# Designing a nanobody against a Methylobacterium regulator

The target is a helix-turn-helix transcriptional regulator from Methylobacterium.

Target sequence: MHTNFMEARYTACEYVAMPQVSLPADRKEEIASRVRVLRKAYFETQVAAAGRCQVSTNTWNHYEKGRSPPSDPVMMKLKVLHGITRDWIMDGSLYGMPPDTQERLLKTPDPGTRSNRRRDAEKTSA

Starting nanobody, numbered sequentially along the chain: EVQLVESGGGLVQAGGSLRLSCVASGIDVGIHILAWYRQPPGNERDWVATIKGTKLKYADSVKGRFTVSRDNAKNTLYLQMNSLEPEDTATYYCWDHNKQIWGQGTLVTVSS

Modelled complex:
Amino acid sequence: MHTNFMEARYTACEYVAMPQVSLPADRKEEIASRVRVLRKAYFETQVAAAGRCQVSTNTWNHYEKGRSPPSDPVMMKLKVLHGITRDWIMDGSLYGMPPDTQERLLKTPDPGTRSNRRRDAEKTSA
Amino acid sequence: EVQLVESGGGLVQAGGSLRLSCVASGIDVGIHILAWYRQPPGNERDWVATIKGTKLKYADSVKGRFTVSRDNAKNTLYLQMNSLEPEDTATYYCWDHNKQIWGQGTLVTVSS
């Protein structure tokens, strides 16, 4: 089984493999934007998406803010539920997605984050 | 830096025409999947049209009146809007699906 040495090696590999922290800011925002698009297209609300993907609403909101990409289990659920592929979420590739899924995602506008919508609404109402 | 800049909006009478431009920098208009959206006053953004490679798709409400094209040499996406109706009044946005970015929008007002 795993030893303290193996735990230390895993910790070092995890430390070196902090790809989420080292991702370019524009890449993180691209992924976050696609998560917002798929949520709007298939779930409407963050609460609904989080429930179907068995994560907290706070965790889902972190995906939409670009703090982390969806976990592998969440991406698997999205594929099973709607045919949304890991490659689309991470890279924007339409390859391998059902045609109806592609069309729906391409037609759905990024709704933005909750903070951005409140800020924009306050500007227009002033 | 990636940027989309729309222009060509303005005030036009019903039945009139406008051509909107979306000048892109930092991306290749010929390779990316691009779209036009519009946001009527007080409403959410609605899909208008998408260009993917040689495929063009339009919302039912604009089919036959609006045409998307692009000029790769100028790295520009166009929306030709004909037979404009008051219901076409909106801020029009260019969207790059690959980069997930919006332009700043250009206002089109169609008066009766």

Every structure and binding change here is a computational prediction, not an experimental observation.

## 1. Positions 33 and 98

What happens on changing the nanobody's isoleucine 33 to leucine and asparagine 98 to arginine? Ile33, in the CDR1 loop, grazes target Leu94 and Leu106, while Asn98, in CDR3, brushes target Glu30 and Arg34.

Result: Predicted affinity is much lower, so the starting design remains the incumbent, the best so far. No reliable binding pose emerges, and neither swap can be singled out.

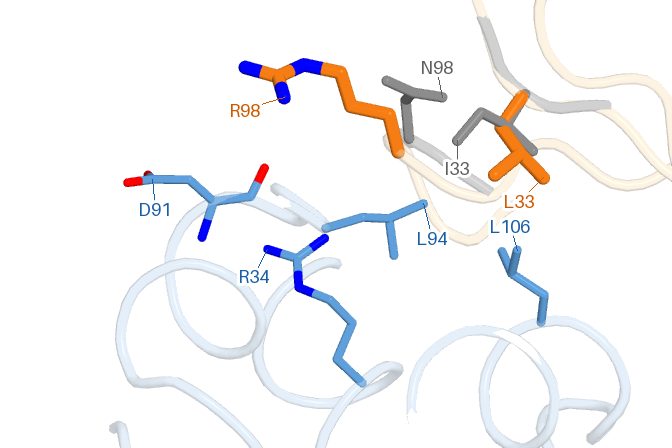
The swaps to Leu33 and Arg98 are overlaid on the incumbent's pose, with old side chains gray, new ones orange, and target Arg34, Asp91, Leu94 and Leu106 blue. Only one of the repeated predictions is pictured each time, with dashes for its possible hydrogen bonds; some don't hold up in repeat predictions, and the text doesn't count them.

## 2. Positions 33, 57 and 99

How about isoleucine 33 to threonine, lysine 57 to glycine and lysine 99 to arginine? Unlike the lightly engaged Ile33, both lysines form salt bridges: Lys57 in CDR2 with target Glu103, and Lys99 in CDR3 with target Asp26 and Glu30.

Result: This mutant is predicted to bind far worse, and its placement is uncertain. Glycine cannot form a salt bridge, but any of the swaps could be responsible.

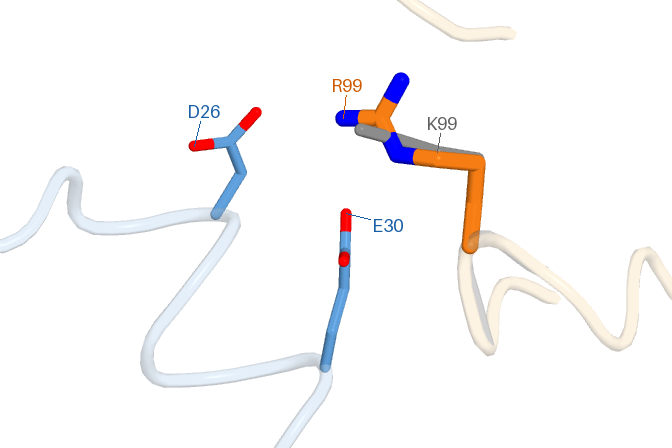
The swap to Arg99, overlaid on the incumbent's pose, appears with target Asp26 and Glu30.

## 3. Positions 33 and 50

What comes of changing isoleucine 33 to valine and threonine 50 to isoleucine? Ile33 skims the two target leucines, and Thr50 in CDR2 just reaches one, Leu106.

Result: The modelled interface deteriorates. Val33 keeps the faint contacts and Ile50 rests against target Leu106, so the contacts do not explain the loss.

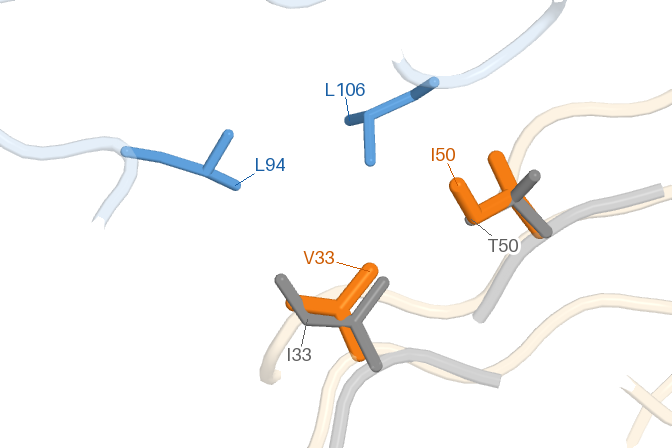
The swaps to Val33 and Ile50 appear with target Leu94 and Leu106.

## 4. Positions 33, 50 and 98

How does the nanobody take isoleucine 33 to phenylalanine, threonine 50 to isoleucine and asparagine 98 to aspartate? The first two originally graze target Leu106, and the third target Glu30 and Arg34.

Result: The combination is predicted to be strongly deleterious, with no dependable pose. Two enlarged side chains might crowd target Leu106, or target Glu30 might repel the aspartate.

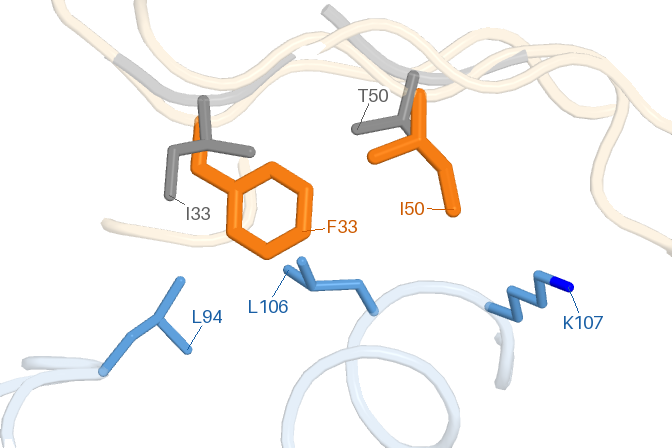
The swaps to Phe33 and Ile50 are superimposed on the incumbent's pose beside target Leu94, Leu106 and Lys107.

## 5. Positions 57, 95 and 98

What about lysine 57 to asparagine, tryptophan 95 to leucine and asparagine 98 to aspartate? Lys57 pairs with target Glu103, framework Trp95 lies against target Asp110, and Asn98 sits by target Glu30.

Result: Predicted affinity is far lower, and no convincing complex forms. Losing a positive charge and adding a negative one may suit these acidic neighbours poorly, though the missing tryptophan ring could also matter.

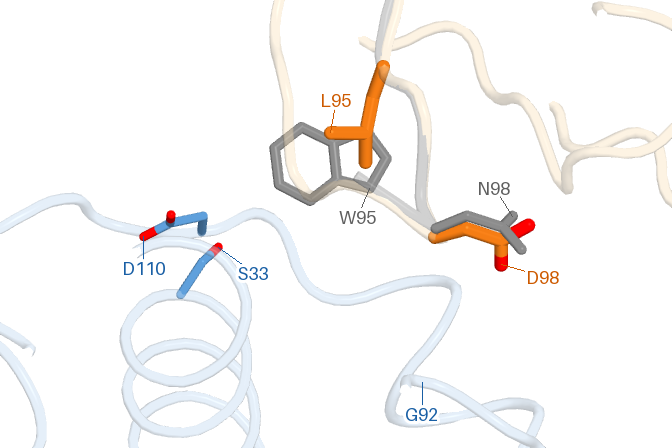
The swaps to Leu95 and Asp98 are laid onto the incumbent's pose with target Ser33, Gly92 and Asp110.

## 6. Positions 57, 97 and 99

What follows from lysine 57 to tyrosine, histidine 97 to phenylalanine and lysine 99 to arginine? Alongside the lysines' salt bridges, His97 in CDR3 hydrogen-bonds to target Trp88 and presses against both it and target Leu106.

Result: The modelled interface deteriorates sharply, leaving the pose unresolved. Phenylalanine lacks histidine's hydrogen-bonding nitrogens, which is one possible cause among several.

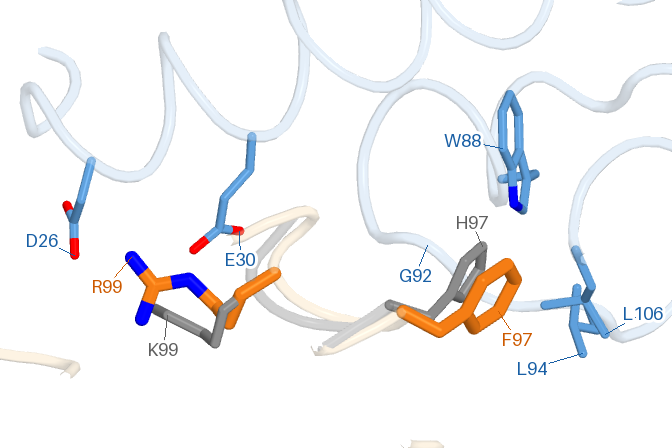
The swaps to Phe97 and Arg99 are overlaid on the incumbent's pose near target Asp26, Glu30, Trp88 and Leu106.

## 7. Positions 33, 57 and 99

How do isoleucine 33 to methionine, lysine 57 to arginine and lysine 99 to glycine fare? The originals meet the target's leucine pair, Glu103, and Asp26 and Glu30, respectively.

Result: The mutant is predicted to bind much worse and cannot be placed reliably. Glycine removes a charge and may loosen CDR3, but its effect is not isolated.

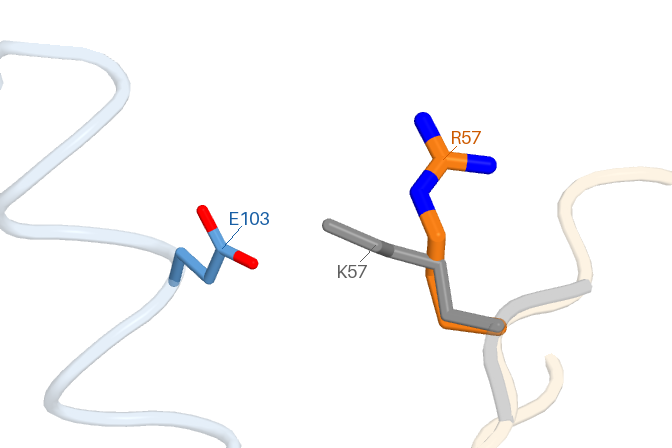
The swap to Arg57 is set on the incumbent's pose beside target Glu103.

## 8. Positions 57, 97 and 100

What of lysine 57 to arginine, histidine 97 to phenylalanine and glutamine 100 to asparagine? Lys57 engages target Glu103, and His97 target Trp88 and Leu106. Gln100 in CDR3 lies along a target helix at Glu30, Ser33 and Arg34, hydrogen-bonding to the serine.

Result: These swaps are predicted to be highly deleterious. Without a trustworthy pose the cause is unclear, though asparagine may be too short to cover the helix.

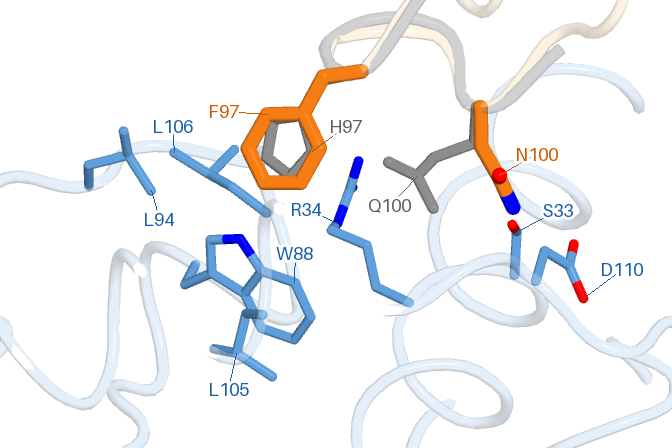
The swaps to Phe97 and Asn100 are overlaid on the incumbent's pose near target Ser33, Arg34, Trp88 and Leu106.

## 9. Positions 57, 99 and 100

What happens with lysine 57 to asparagine, lysine 99 to arginine and glutamine 100 to methionine? The old side chains supply salt bridges to target Glu103, Asp26 and Glu30, plus the hydrogen bond to target Ser33.

Result: Predicted affinity is higher, and all three swaps pass into a new incumbent. In a shifted pose, Asn57 has no lasting contact, Arg99 pairs with target Glu30, and Met100 covers target Glu30, Ser33 and Arg34. The nanobody's His97 loses target Trp88. Flexible, nonpolar methionine may fit the carbon portions of the helix's side chains well, but the gain belongs to the trio.

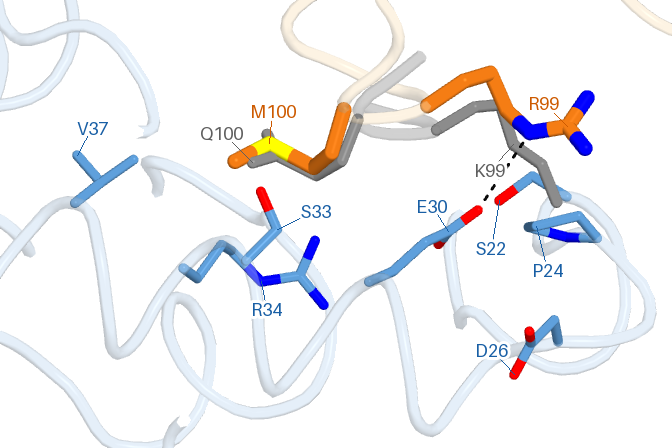
The swaps to Arg99 and Met100 appear with target Asp26, Glu30, Ser33, Arg34 and Val37.

## 10. Position 52

What does lysine 52 to asparagine do? In the new incumbent, this CDR2 lysine leans on target Leu94 and hydrogen-bonds to target Gln102.

Result: The swap is predicted to be roughly neutral and is not kept. The pose moves and Asn52 only grazes target Leu94, suggesting that the lysine's contacts are dispensable or offset by the movement.

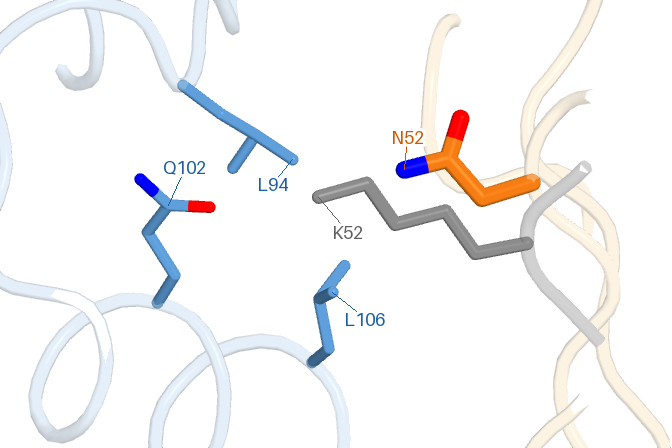
The swap to Asn52 appears with target Leu94, Gln102 and Leu106.

## 11. Positions 52, 97 and 99

How about lysine 52 to leucine, histidine 97 to valine and arginine 99 to histidine? Lys52 meets target Leu94 and Gln102, and Arg99 pairs with target Glu30. His97 now rests on target Leu106 and hydrogen-bonds to its backbone.

Result: Much lower affinity is predicted, with no settled pose. Each swap removes or probably weakens a polar interaction, and the losses may add up.

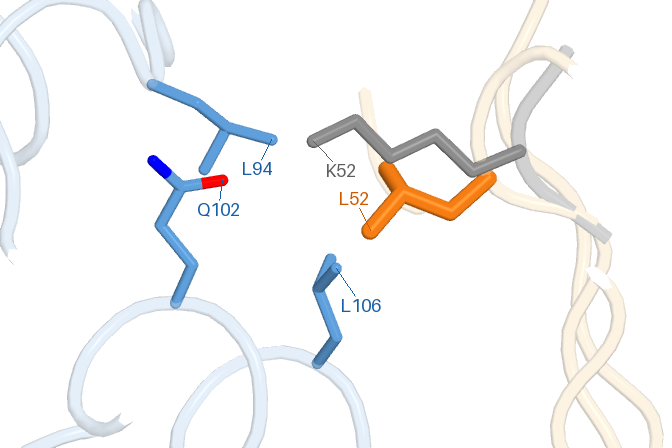
The swap to Leu52 is laid onto the incumbent's pose with target Leu94, Gln102 and Leu106.

## 12. Position 100

What is the effect of methionine 100 to alanine? Met100 spans target Glu30, Ser33 and Arg34.

Result: The mutant is predicted to bind worse. The nanobody shifts, and Ala100 retains only target Glu30. This single swap suggests that reach along the helix matters.

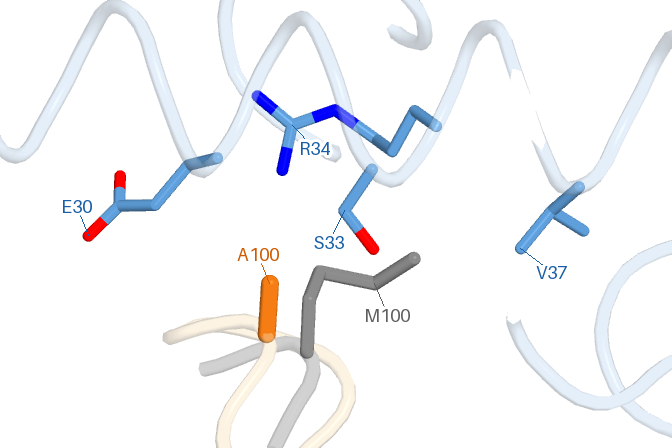
The swap to Ala100 appears with target Glu30, Ser33, Arg34 and Val37.

## 13. Positions 33 and 95

How do isoleucine 33 to leucine and tryptophan 95 to glutamine fare? Ile33 now sits against target Leu94, while Trp95 only skims target Ser33 and Asp110.

Result: The modelled interface deteriorates severely, and new contacts cannot be assigned. Leucine's different branching may fit poorly, or the tryptophan may support the nanobody's own structure.

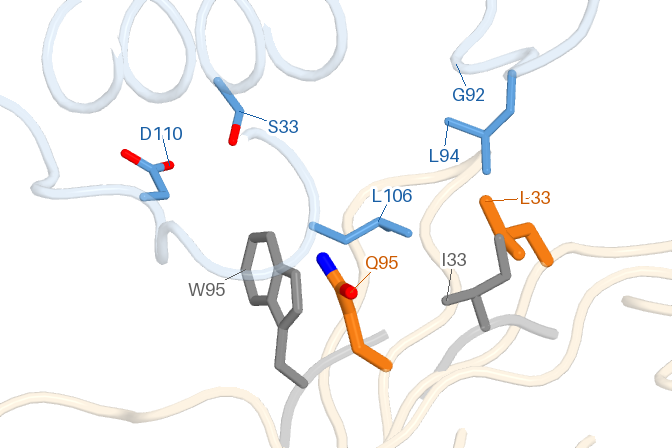
The swaps to Leu33 and Gln95 appear with target Ser33, Leu94, Leu106 and Asp110.

## 14. Positions 33, 98 and 99

What about isoleucine 33 to leucine, asparagine 98 to lysine and arginine 99 to glutamine? Ile33 contacts target Leu94, and Asn98 brushes target Glu30, the salt-bridge partner of Arg99.

Result: This set is predicted to be strongly deleterious and yields no credible pose. Moving the positive charge by one position may misplace it, although Leu33 also recurs from two earlier losing mutants.

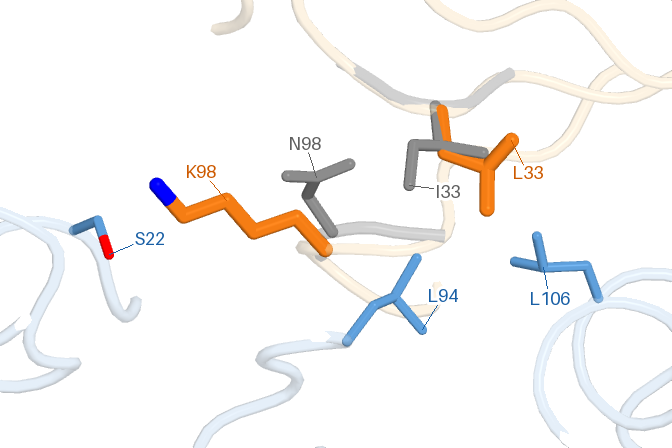
The swaps to Leu33 and Lys98 are overlaid on the incumbent's pose with target Ser22, Leu94 and Leu106.

## 15. Position 33

What does isoleucine 33 to glutamate do alone? The isoleucine makes a hydrophobic contact with target Leu94.

Result: Predicted affinity is far lower, and the pose becomes uncertain. A carboxylate beside leucines would probably shed water without gaining a polar partner.

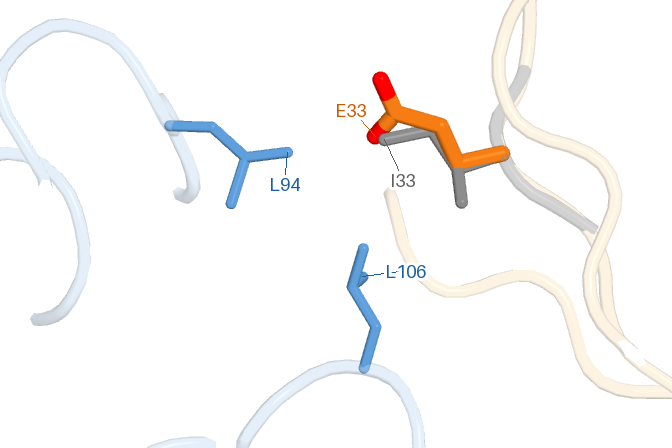
The swap to Glu33 is superimposed on the incumbent's pose beside target Leu94 and Leu106.

## 16. Positions 97 and 100

What comes of histidine 97 to phenylalanine with methionine 100 to glutamine? His97 bonds to the backbone of target Leu106, and Met100 covers target Glu30, Ser33 and Arg34.

Result: The mutant is predicted to bind far worse, with no reliable placement. Glutamine was compatible with a defined pose in the starting design, so suspicion falls on phenylalanine, without proof.

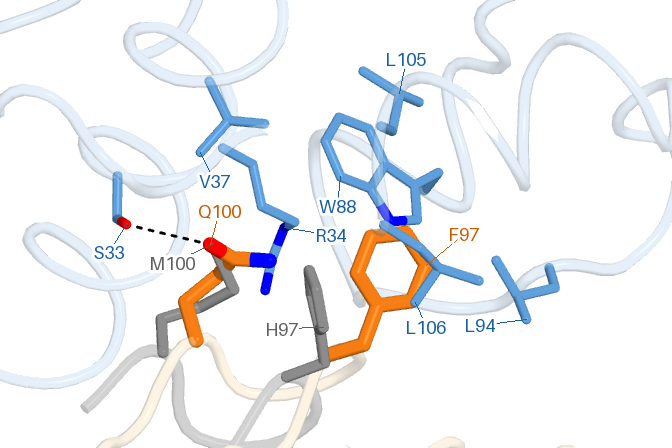
The swaps to Phe97 and Gln100 appear with target Ser33, Arg34, Trp88 and Leu106.

## 17. Position 97

How does histidine 97 to tyrosine fare? The histidine offers target Leu106 both a packing surface and a hydrogen bond to its backbone.

Result: The swap is predicted to be highly deleterious. Tyr97 keeps both interactions, so the contacts leave the drop unexplained. The pose does move, perhaps because the larger ring disturbs the fit elsewhere.

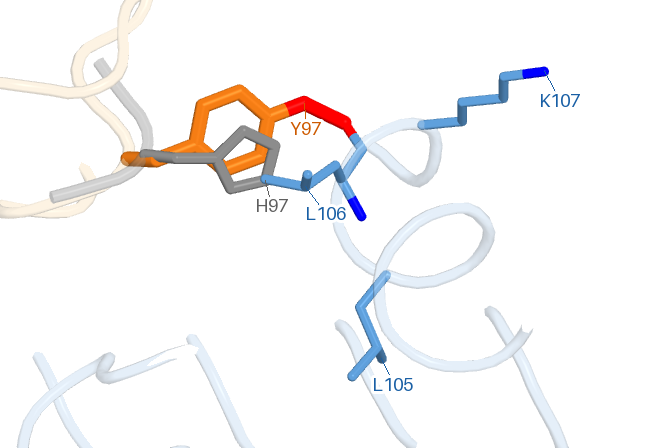
The swap to Tyr97 appears with target Leu105, Leu106 and Lys107.

## 18. Position 50

What does threonine 50 to leucine do? Thr50 makes only glancing contact with target Leu106.

Result: The modelled interface improves, and Leu50 joins the incumbent. The pose adjusts and the leucine nestles against target Leu106, plausibly burying more hydrophobic surface. Isoleucine also made this contact in mutant 3, but it branches differently and came with a second swap in an earlier design.

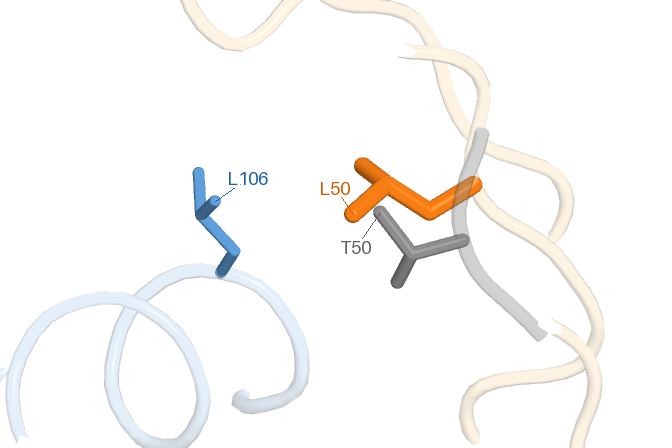
The swap to Leu50 appears with target Leu106.

## 19. Positions 50 and 97

What happens with leucine 50 to tyrosine and histidine 97 to asparagine? Both old side chains lie against target Leu106.

Result: The mutant is predicted to bind better, and both swaps are kept. Tyr50 stretches across target Glu103, Leu106 and Lys107 and hydrogen-bonds to the glutamate, while Asn97 only brushes target Leu106. Target Glu103 also gains a salt bridge from nanobody Lys55 and a hydrogen bond from nanobody Asn57. Tyrosine's ring and hydroxyl seem suited to this partly nonpolar, partly charged patch, though the smaller Asn97 may contribute too.

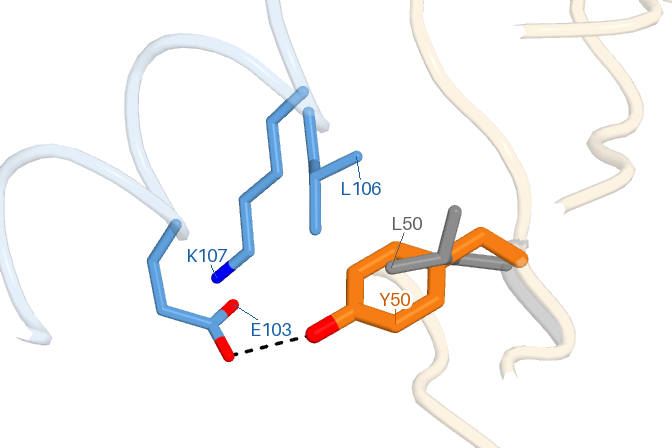
The swap to Tyr50 appears with target Glu103, Leu106 and Lys107.

## What this target wants from a binder

Mutant 19 is the best design overall, with a confidently modelled interface and far higher predicted affinity than the start. It carries Tyr50, Asn57, Asn97, Arg99 and Met100.

Final nanobody: EVQLVESGGGLVQAGGSLRLSCVASGIDVGIHILAWYRQPPGNERDWVAYIKGTKLNYADSVKGRFTVSRDNAKNTLYLQMNSLEPEDTATYYCWDNNRMIWGQGTLVTVSS

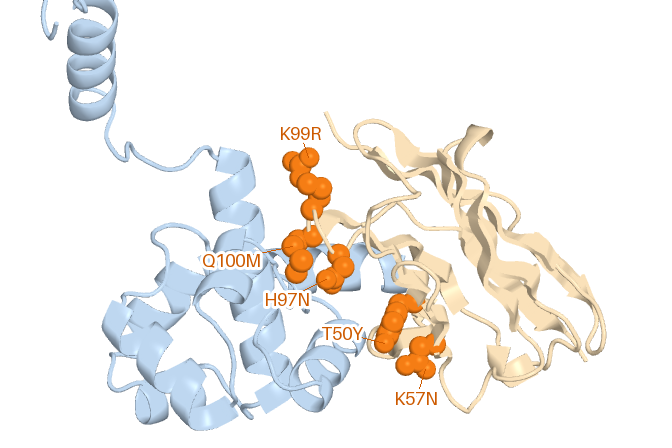
The final complex shows the target in pale blue and the nanobody in pale orange, with side chains changed from the start as orange spheres.

The predictions favor a binder that engages two patches. Around target Glu103, Leu106 and Lys107, they favor hydrophobic isoleucine at nanobody position 33 and leucine at 50 or, better still, tyrosine at 50 paired with Asn97. Nanobody Lys55 and Asn57 supply polar partners for the glutamate. On the target helix bearing Asp26, Glu30, Ser33 and Arg34, they favor a positive side chain at 99, which in the final model bridges both acids, and a long one such as methionine at 100.

The nanobody's framework carries much of the remaining interface. Tyr37 hydrogen-bonds to the backbone of target Leu106 and covers target Lys107 through Pro109. Arg45 and Trp102 meet that proline, Trp47 and Trp95 rest on target Lys107 and Asp110 respectively, and Glu44 pairs with target Lys40. These look worth keeping, although none is tested alone.

Single swaps argue against glutamate at 33, tyrosine at 97 and alanine at 100, whereas position 52 tolerates asparagine. Every other replacement of Ile33, and every mutant with Phe97, also has lower predicted affinity, but those swaps always come with others, so the case for avoiding them is less certain.